# Exploring an antibody Fv interface with a DUF1707 protein

The target was a DUF1707 domain-containing protein from Candidatus Nealsonbacteria, possibly just one domain of it.

Target sequence: MSNLSDAELRQRIKQLEAQGKTGVTDPELDALNRAQTDRLSDEEILSLIKSRPSQGKPIGKLAAAARARNLSF

Starting Fv: VH: EVKLVESGPELKKPGETVKISCKASGFVFTSNEMNWVKQAPGKGLKWMGWINIGTGKPTYADDFKGRFAFSLETSASTAYLQINNLKNEDTATYFCARNDQEYDGLLYWGQGTTLTVSS VL: DIVMTQAPATLSVTPGDRVSLSCRASQSVSSLLYWYQQKSHESPRLLLKYISLPESGIPSRFSGSGSGSDFTLTINSVEPEDVGMYYCQNEQSTPWTFGGGTKLEIK

Predicted starting complex, target first:
Amino acid sequence: MSNLSDAELRQRIKQLEAQGKTGVTDPELDALNRAQTDRLSDEEILSLIKSRPSQGKPIGKLAAAARARNLSF
Amino acid sequence: EVKLVESGPELKKPGETVKISCKASGFVFTSNEMNWVKQAPGKGLKWMGWINIGTGKPTYADDFKGRFAFSLETSASTAYLQINNLKNEDTATYFCARNDQEYDGLLYWGQGTTLTVSS
Amino acid sequence: DIVMTQAPATLSVTPGDRVSLSCRASQSVSSLLYWYQQKSHESPRLLLKYISLPESGIPSRFSGSGSGSDFTLTINSVEPEDVGMYYCQNEQSTPWTFGGGTKLEIK
């Protein structure tokens, strides 16, 4: 996980999601989602949580990461 | 396939202890939080807090600090709510619930455990 | 704590009616506003996320609107199966809070 580039990580996630998998039921996808959010700074997480919902874009993974870091948003 | 199954109804007296279970199946259990929600008879929903399943760290809403304890049995994919020193006001249905990973929000709910505390 | 206030407490309607349920927050809530339905003797069911985005399988007659501190759930043609309680919920900050609920019933 940690040796994948950001682009490789996004691509693998997209491939698994295209197969109908979710991080709720798929351990690899869960681990990839955590690796993706682990690379983000606190500021990046908070910025995305603020901007994405008005665009209809998901923030559940970001919100979970923020909660694990004790960030308020 | 994804399912939360809670333990059966409980009838208790004041001062006793209850432990409600919530068994998850079809989940990557260590993913995200398990939330607990109280609903007193004829009343609305009240968020009690959550337990981070990966770390085991609980967070309690202020009204539920003290007599309430969240815990996990990871090998059994089970979360627990323990209520000590039961009071009549603890009479309620207790739900476990898990967030939608993509959009947040409480998507997955147990069927609820009815607790009656009476003298 | 963000207090969520719902109105009316009870809404008695005829099937086919268009109805609106109000949810007001004591502080501004960005987009992390969710709606739940709870039928008698059942667990709550997530209806709408992000104010207006329906969860999978929710009938198109349910829609959400609002911003800031004022939010509305609209059912554009009530069906008998819609009887139950409706709760709005804030996930903007902890503690997560629900409104007191609106009971929808058929005359």

Binder residues carry H: (heavy) or L: (light), target residues have no prefix, and numbering is sequential along each chain.

The site included a loop around V24, helical residues D30 to R34, a second loop from G56 to I59, a helix bearing K61 and R67, and the terminal F73. All structures and binding effects described here were computed, and none was measured. The starting Fv was the first reference, the design each mutant had to beat.

## 1. H:S31N/H:N99L/H:D100G/L:L32I

This mutant scored far below the reference. H:S31 had hydrogen-bonded to D30 and L:L32 had rested against I59 and F73, while H:N99 and H:D100 only grazed the target. The mutant could not be placed reliably on the target, so no single change could be blamed.

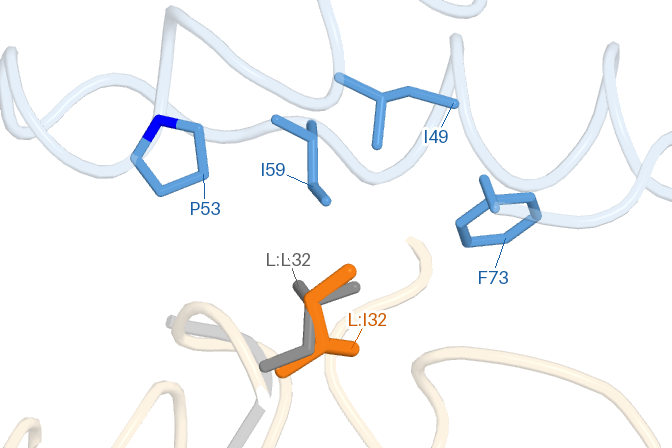
L:L32I near I49, P53, I59 and F73, with the old side chain gray, the new one orange and target residues blue. Throughout, dashed lines are the polar contacts of just the one model drawn; the discussion ignores those that don't recur across predictions.

## 2. H:D100L/H:Q101M/H:Y103M/L:S31Y

These changes were predicted to diminish binding sharply. H:Q101 had hydrogen-bonded to the V24 backbone, H:Y103 had lain against P58, and L:S31 against P53. Methionine cannot reproduce glutamine's amide bonding, which may have mattered, but no dependable complex emerged to check this.

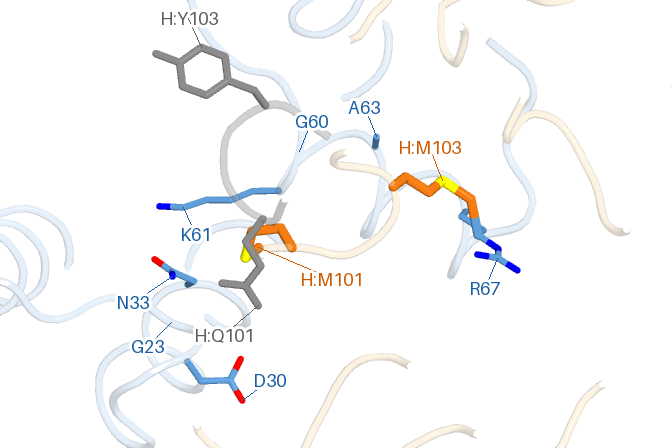
H:Q101M/H:Y103M, shown with G23, D30, N33, K61 and R67.

## 3. L:Y50K

L:Y50K alone was computed to be highly unfavorable. The tyrosine had contacted P53, G56, P58 and I59 and hydrogen-bonded to the backbone of K57 and I59. The lysine mutant's placement was uncertain. Plausibly, a flexible cation was a poor match for a largely nonpolar patch beside K57.

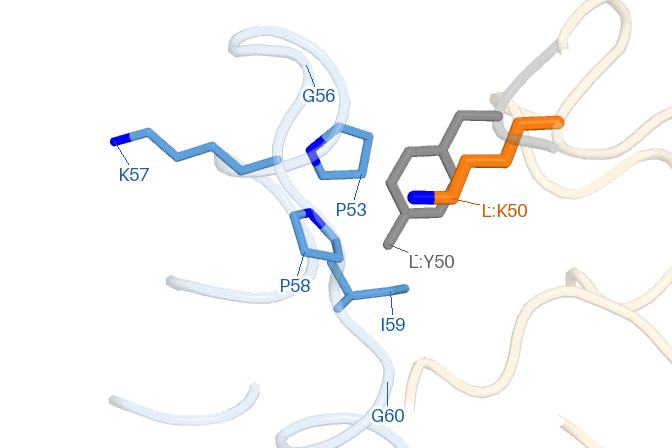
L:Y50K beside P53 and the stretch from G56 to G60.

## 4. H:T30V/H:S31T/H:D104L/L:L32T

The combination greatly underperformed the reference in silico. H:L104 found nonpolar contacts with I59, G60 and A63 but surrendered the aspartate's salt bridge to R67. Hydrogen bonds to D30 and R34 disappeared, as did the H:E102 salt bridge to K61, and L:T32 lost F73. The new packing apparently could not repay these losses.

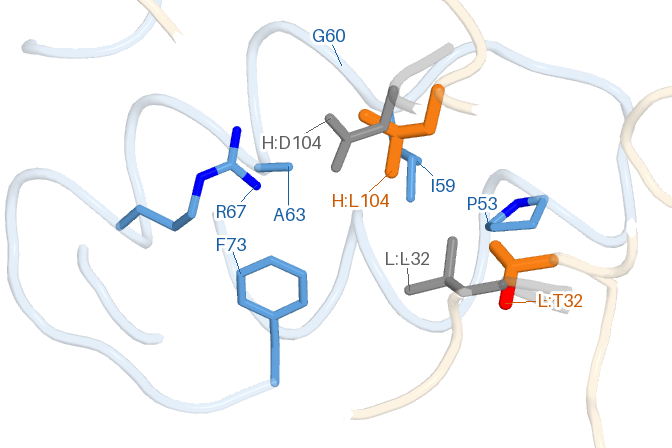
H:D104L/L:L32T among I59, G60, A63, R67 and F73.

## 5. H:N32L/H:D100L/L:S31P/L:Y50N

This set was predicted to be strongly deleterious, and it yielded no trustworthy binding geometry. H:N32 and H:D100 had been marginal contacts, whereas L:S31 and L:Y50 had both met P53. Losing the tyrosine's broad footprint may have contributed, but its share could not be separated.

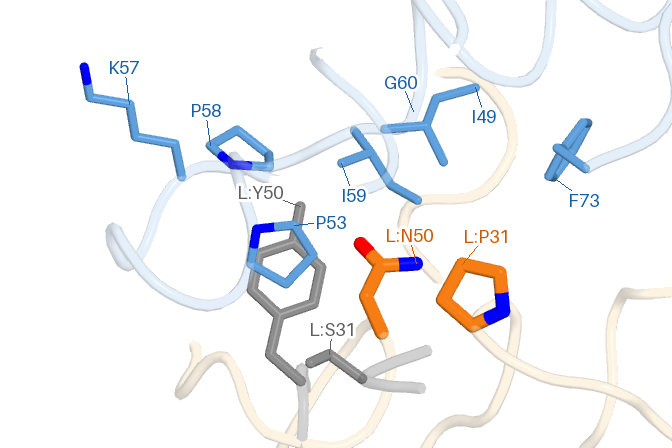
L:Y50N/L:S31P near P53, K57, P58 and I59.

## 6. H:F27I/H:Y103W/L:L32R/L:Y50V

This mutant scored above the reference and replaced it, so all four changes were carried forward. H:I27 kept the V24 contact, and the larger ring of H:W103 covered K57 as well as P58. L:R32 retained F73 but left I59 and approached the like-charged R67.

L:V50 made no stable contact, showing that the tyrosine was dispensable in this setting. Backbone hydrogen bonds to R34 and I59 also went, along with the L:S31 contact with P53. The tryptophan may have compensated, but the contacts did not clearly explain the gain.

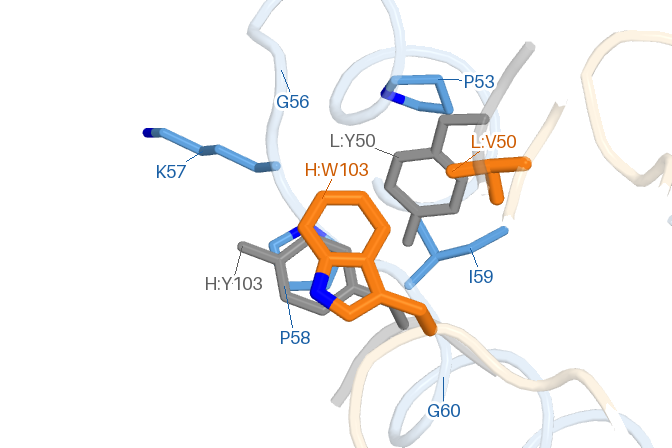
H:Y103W/L:Y50V around P53, G56, K57, P58 and I59.

## 7. H:I27S/H:N32D/H:W50K/H:K57R

Together these changes were computed to be very unfavorable. The Fv bound in a different orientation, with H:S27 meeting K14 where isoleucine had met V24, and the other new residues had no lasting contacts. Removing hydrophobic cover from V24 and replacing the ring beside R67 with a positive charge could each have unsettled the original arrangement.

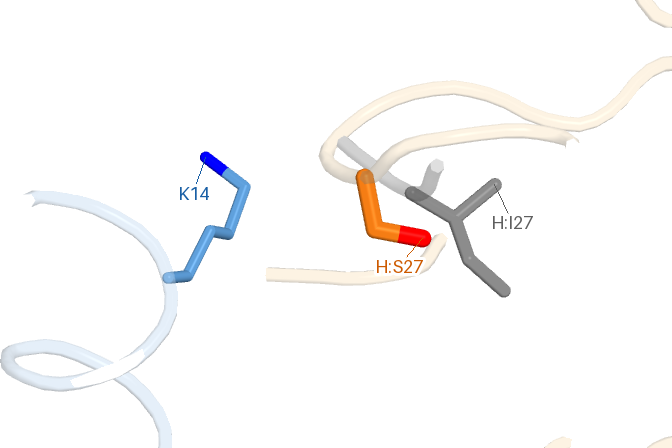
H:I27S near K14, with the old binder laid onto the new pose.

## 8. H:D104H

With H:D104H, the design scored far below the reference. Histidine still hydrogen-bonded to R67, but the salt bridge was gone, and H:V28 and H:S31 lost their contacts with D30. Gains at P53, G56 and I59 did not make up the difference. Like the leucine in mutant 4, this suggested that R67 needed a negatively charged partner here.

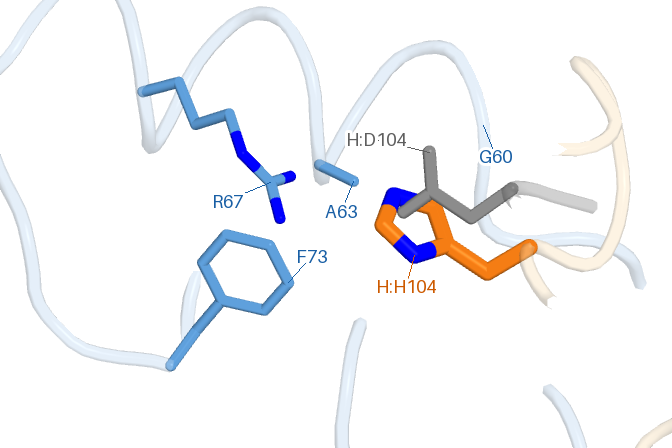
H:D104H with G60, A63, R67 and F73.

## 9. H:V28I/H:W103Y/L:R32F/L:Q92R

This mutant was predicted to diminish binding greatly. Its contacts did not reveal why. H:I28 kept valine's interactions, H:Y103 added a hydrogen bond to the G56 backbone, L:F32 nestled against I49, I59 and F73, and L:R92 preserved the bond to the F73 backbone. A busier interface was no guarantee of a better prediction.

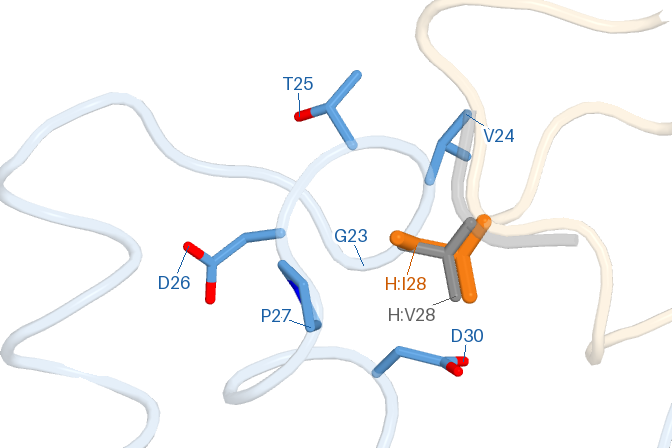
H:V28I alongside G23 to P27 and D30.

## 10. H:Q101W

The tryptophan mutant underperformed the reference in silico. It preserved packing with G23, V24 and K61 and the backbone bond to K61, but lost glutamine's hydrogen bond to the G23 backbone. Although H:N32 gained a bond to R67, the result suggested that a slim polar side chain suited this spot better than a bulky ring.

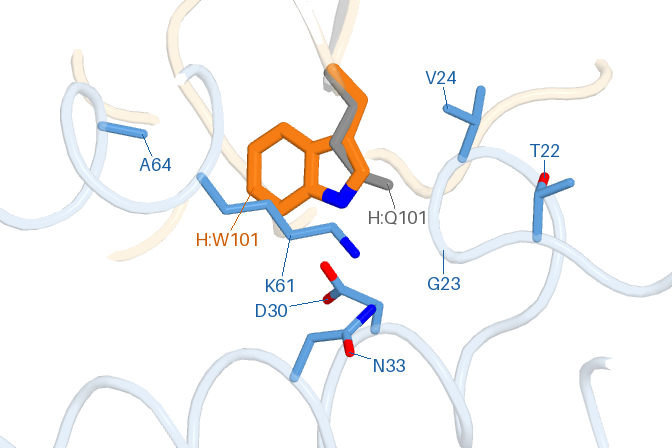
H:Q101W amid G23, V24, D30, N33 and K61.

## 11. L:S31D

L:S31D was predicted to be neutral and was not kept. Serine and aspartate both merely brushed P53, while neighboring L:R32 shifted from F73 to I59. This peripheral position seemed to tolerate a charge without benefiting from it.

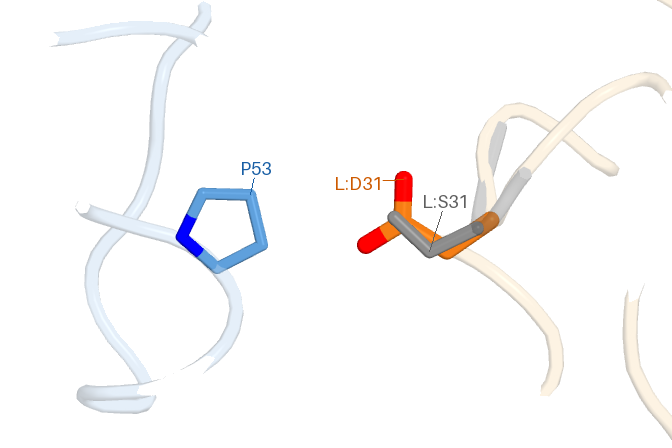
L:S31D next to P53.

## 12. H:V28I/H:Q101E/H:W103Y/L:V50Y

These four changes scored well below the reference, by a large margin. H:Y103 lost K57, yet H:I28 kept its contacts, H:E101 added hydrogen bonds to V24 and N33, and L:Y50 regained I59. The contacts left the size of the drop unexplained. H:V28I/H:W103Y had also appeared in mutant 9, casting suspicion on the pair, although neither change was tested alone.

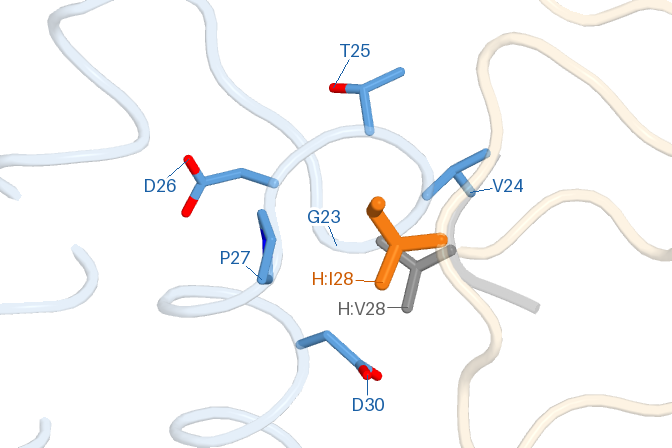
H:V28I facing V24, T25, D26, P27 and D30.

## 13. H:E102D

Shortening this acid was computed to make little difference, and the reference stayed. Aspartate maintained the K61 salt bridge and the backbone bond to G60, touched P58, and no longer sat close to the negative E17. Either acid apparently served K61 adequately.

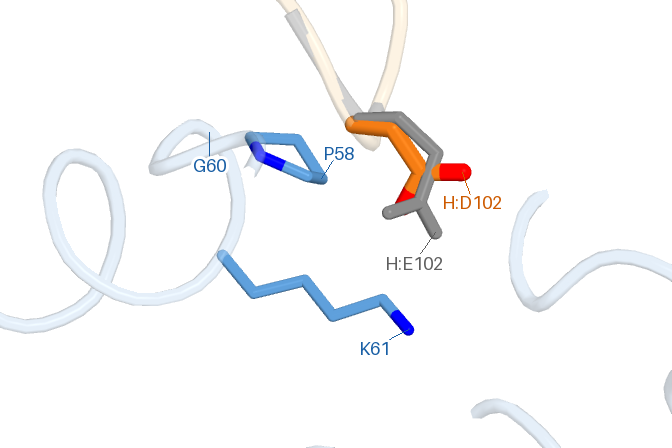
H:E102D with P58, G60 and K61.

## 14. H:N32G

H:N32G was predicted to boost binding, and this mutant became the reference. Asparagine had only skimmed A64, and glycine made no persistent contact, so direct interactions did not account for the benefit. Removing the side chain may have relieved crowding or let CDR-H1 settle more comfortably.

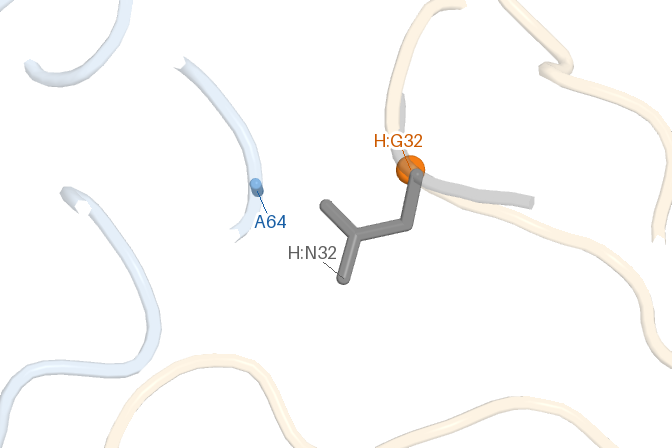
H:N32G near A64.

## 15. L:W96Y

The tyrosine mutant scored about level with the reference and was not adopted. Tryptophan had leaned against R67, which the smaller ring scarcely reached, and H:Y108 lost its V24 contact. Both contacts therefore appeared secondary.

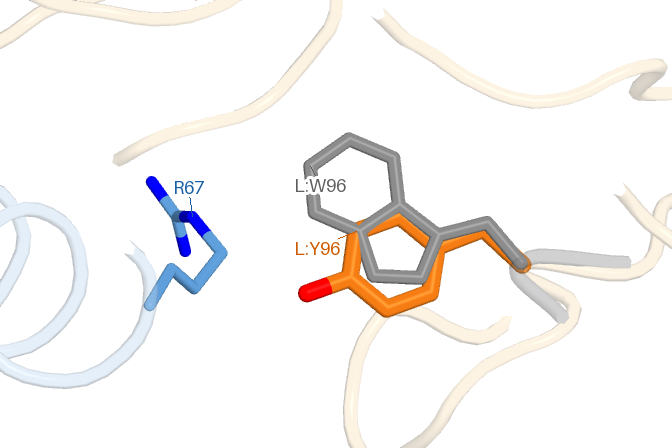
L:W96Y beside R67.

## The final design and what the target favored

The best design was mutant 14, carrying H:F27I/H:N32G/H:Y103W/L:L32R/L:Y50V. It scored far above the starting Fv, and its interface was predicted with confidence.

Final Fv: VH: EVKLVESGPELKKPGETVKISCKASGIVFTSGEMNWVKQAPGKGLKWMGWINIGTGKPTYADDFKGRFAFSLETSASTAYLQINNLKNEDTATYFCARNDQEWDGLLYWGQGTTLTVSS VL: DIVMTQAPATLSVTPGDRVSLSCRASQSVSSRLYWYQQKSHESPRLLLKVISLPESGIPSRFSGSGSGSDFTLTINSVEPEDVGMYYCQNEQSTPWTFGGGTKLEIK

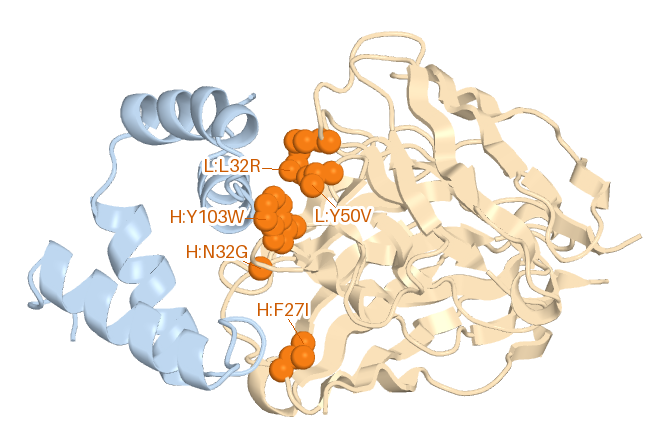
The final complex, with the target pale blue, the binder pale orange and side chains that differ from the start as orange spheres.

The predictions favored acids facing the target's basic helix: H:E33 and H:D104 for R67, and either glutamate or aspartate at H:102 for K61. Nonpolar side chains surrounded these pairs, with H:I27 and H:V28 on the V24 loop, H:W103 over K57 and P58, and H:W50 against R67. L:R32 and L:Q92 held F73.

The favored design also placed small hydroxyl side chains, H:T30 and H:S31, at D30, and used the amide of H:Q101 to link G23 and N33. Glycine was preferred to asparagine at H:32, despite making no steady contact.

The predictions argued against removing the charge at H:104, putting a bulky ring at H:101 or placing lysine at L:50. Extra contacts alone were a poor guide, especially when they came at the cost of a salt bridge.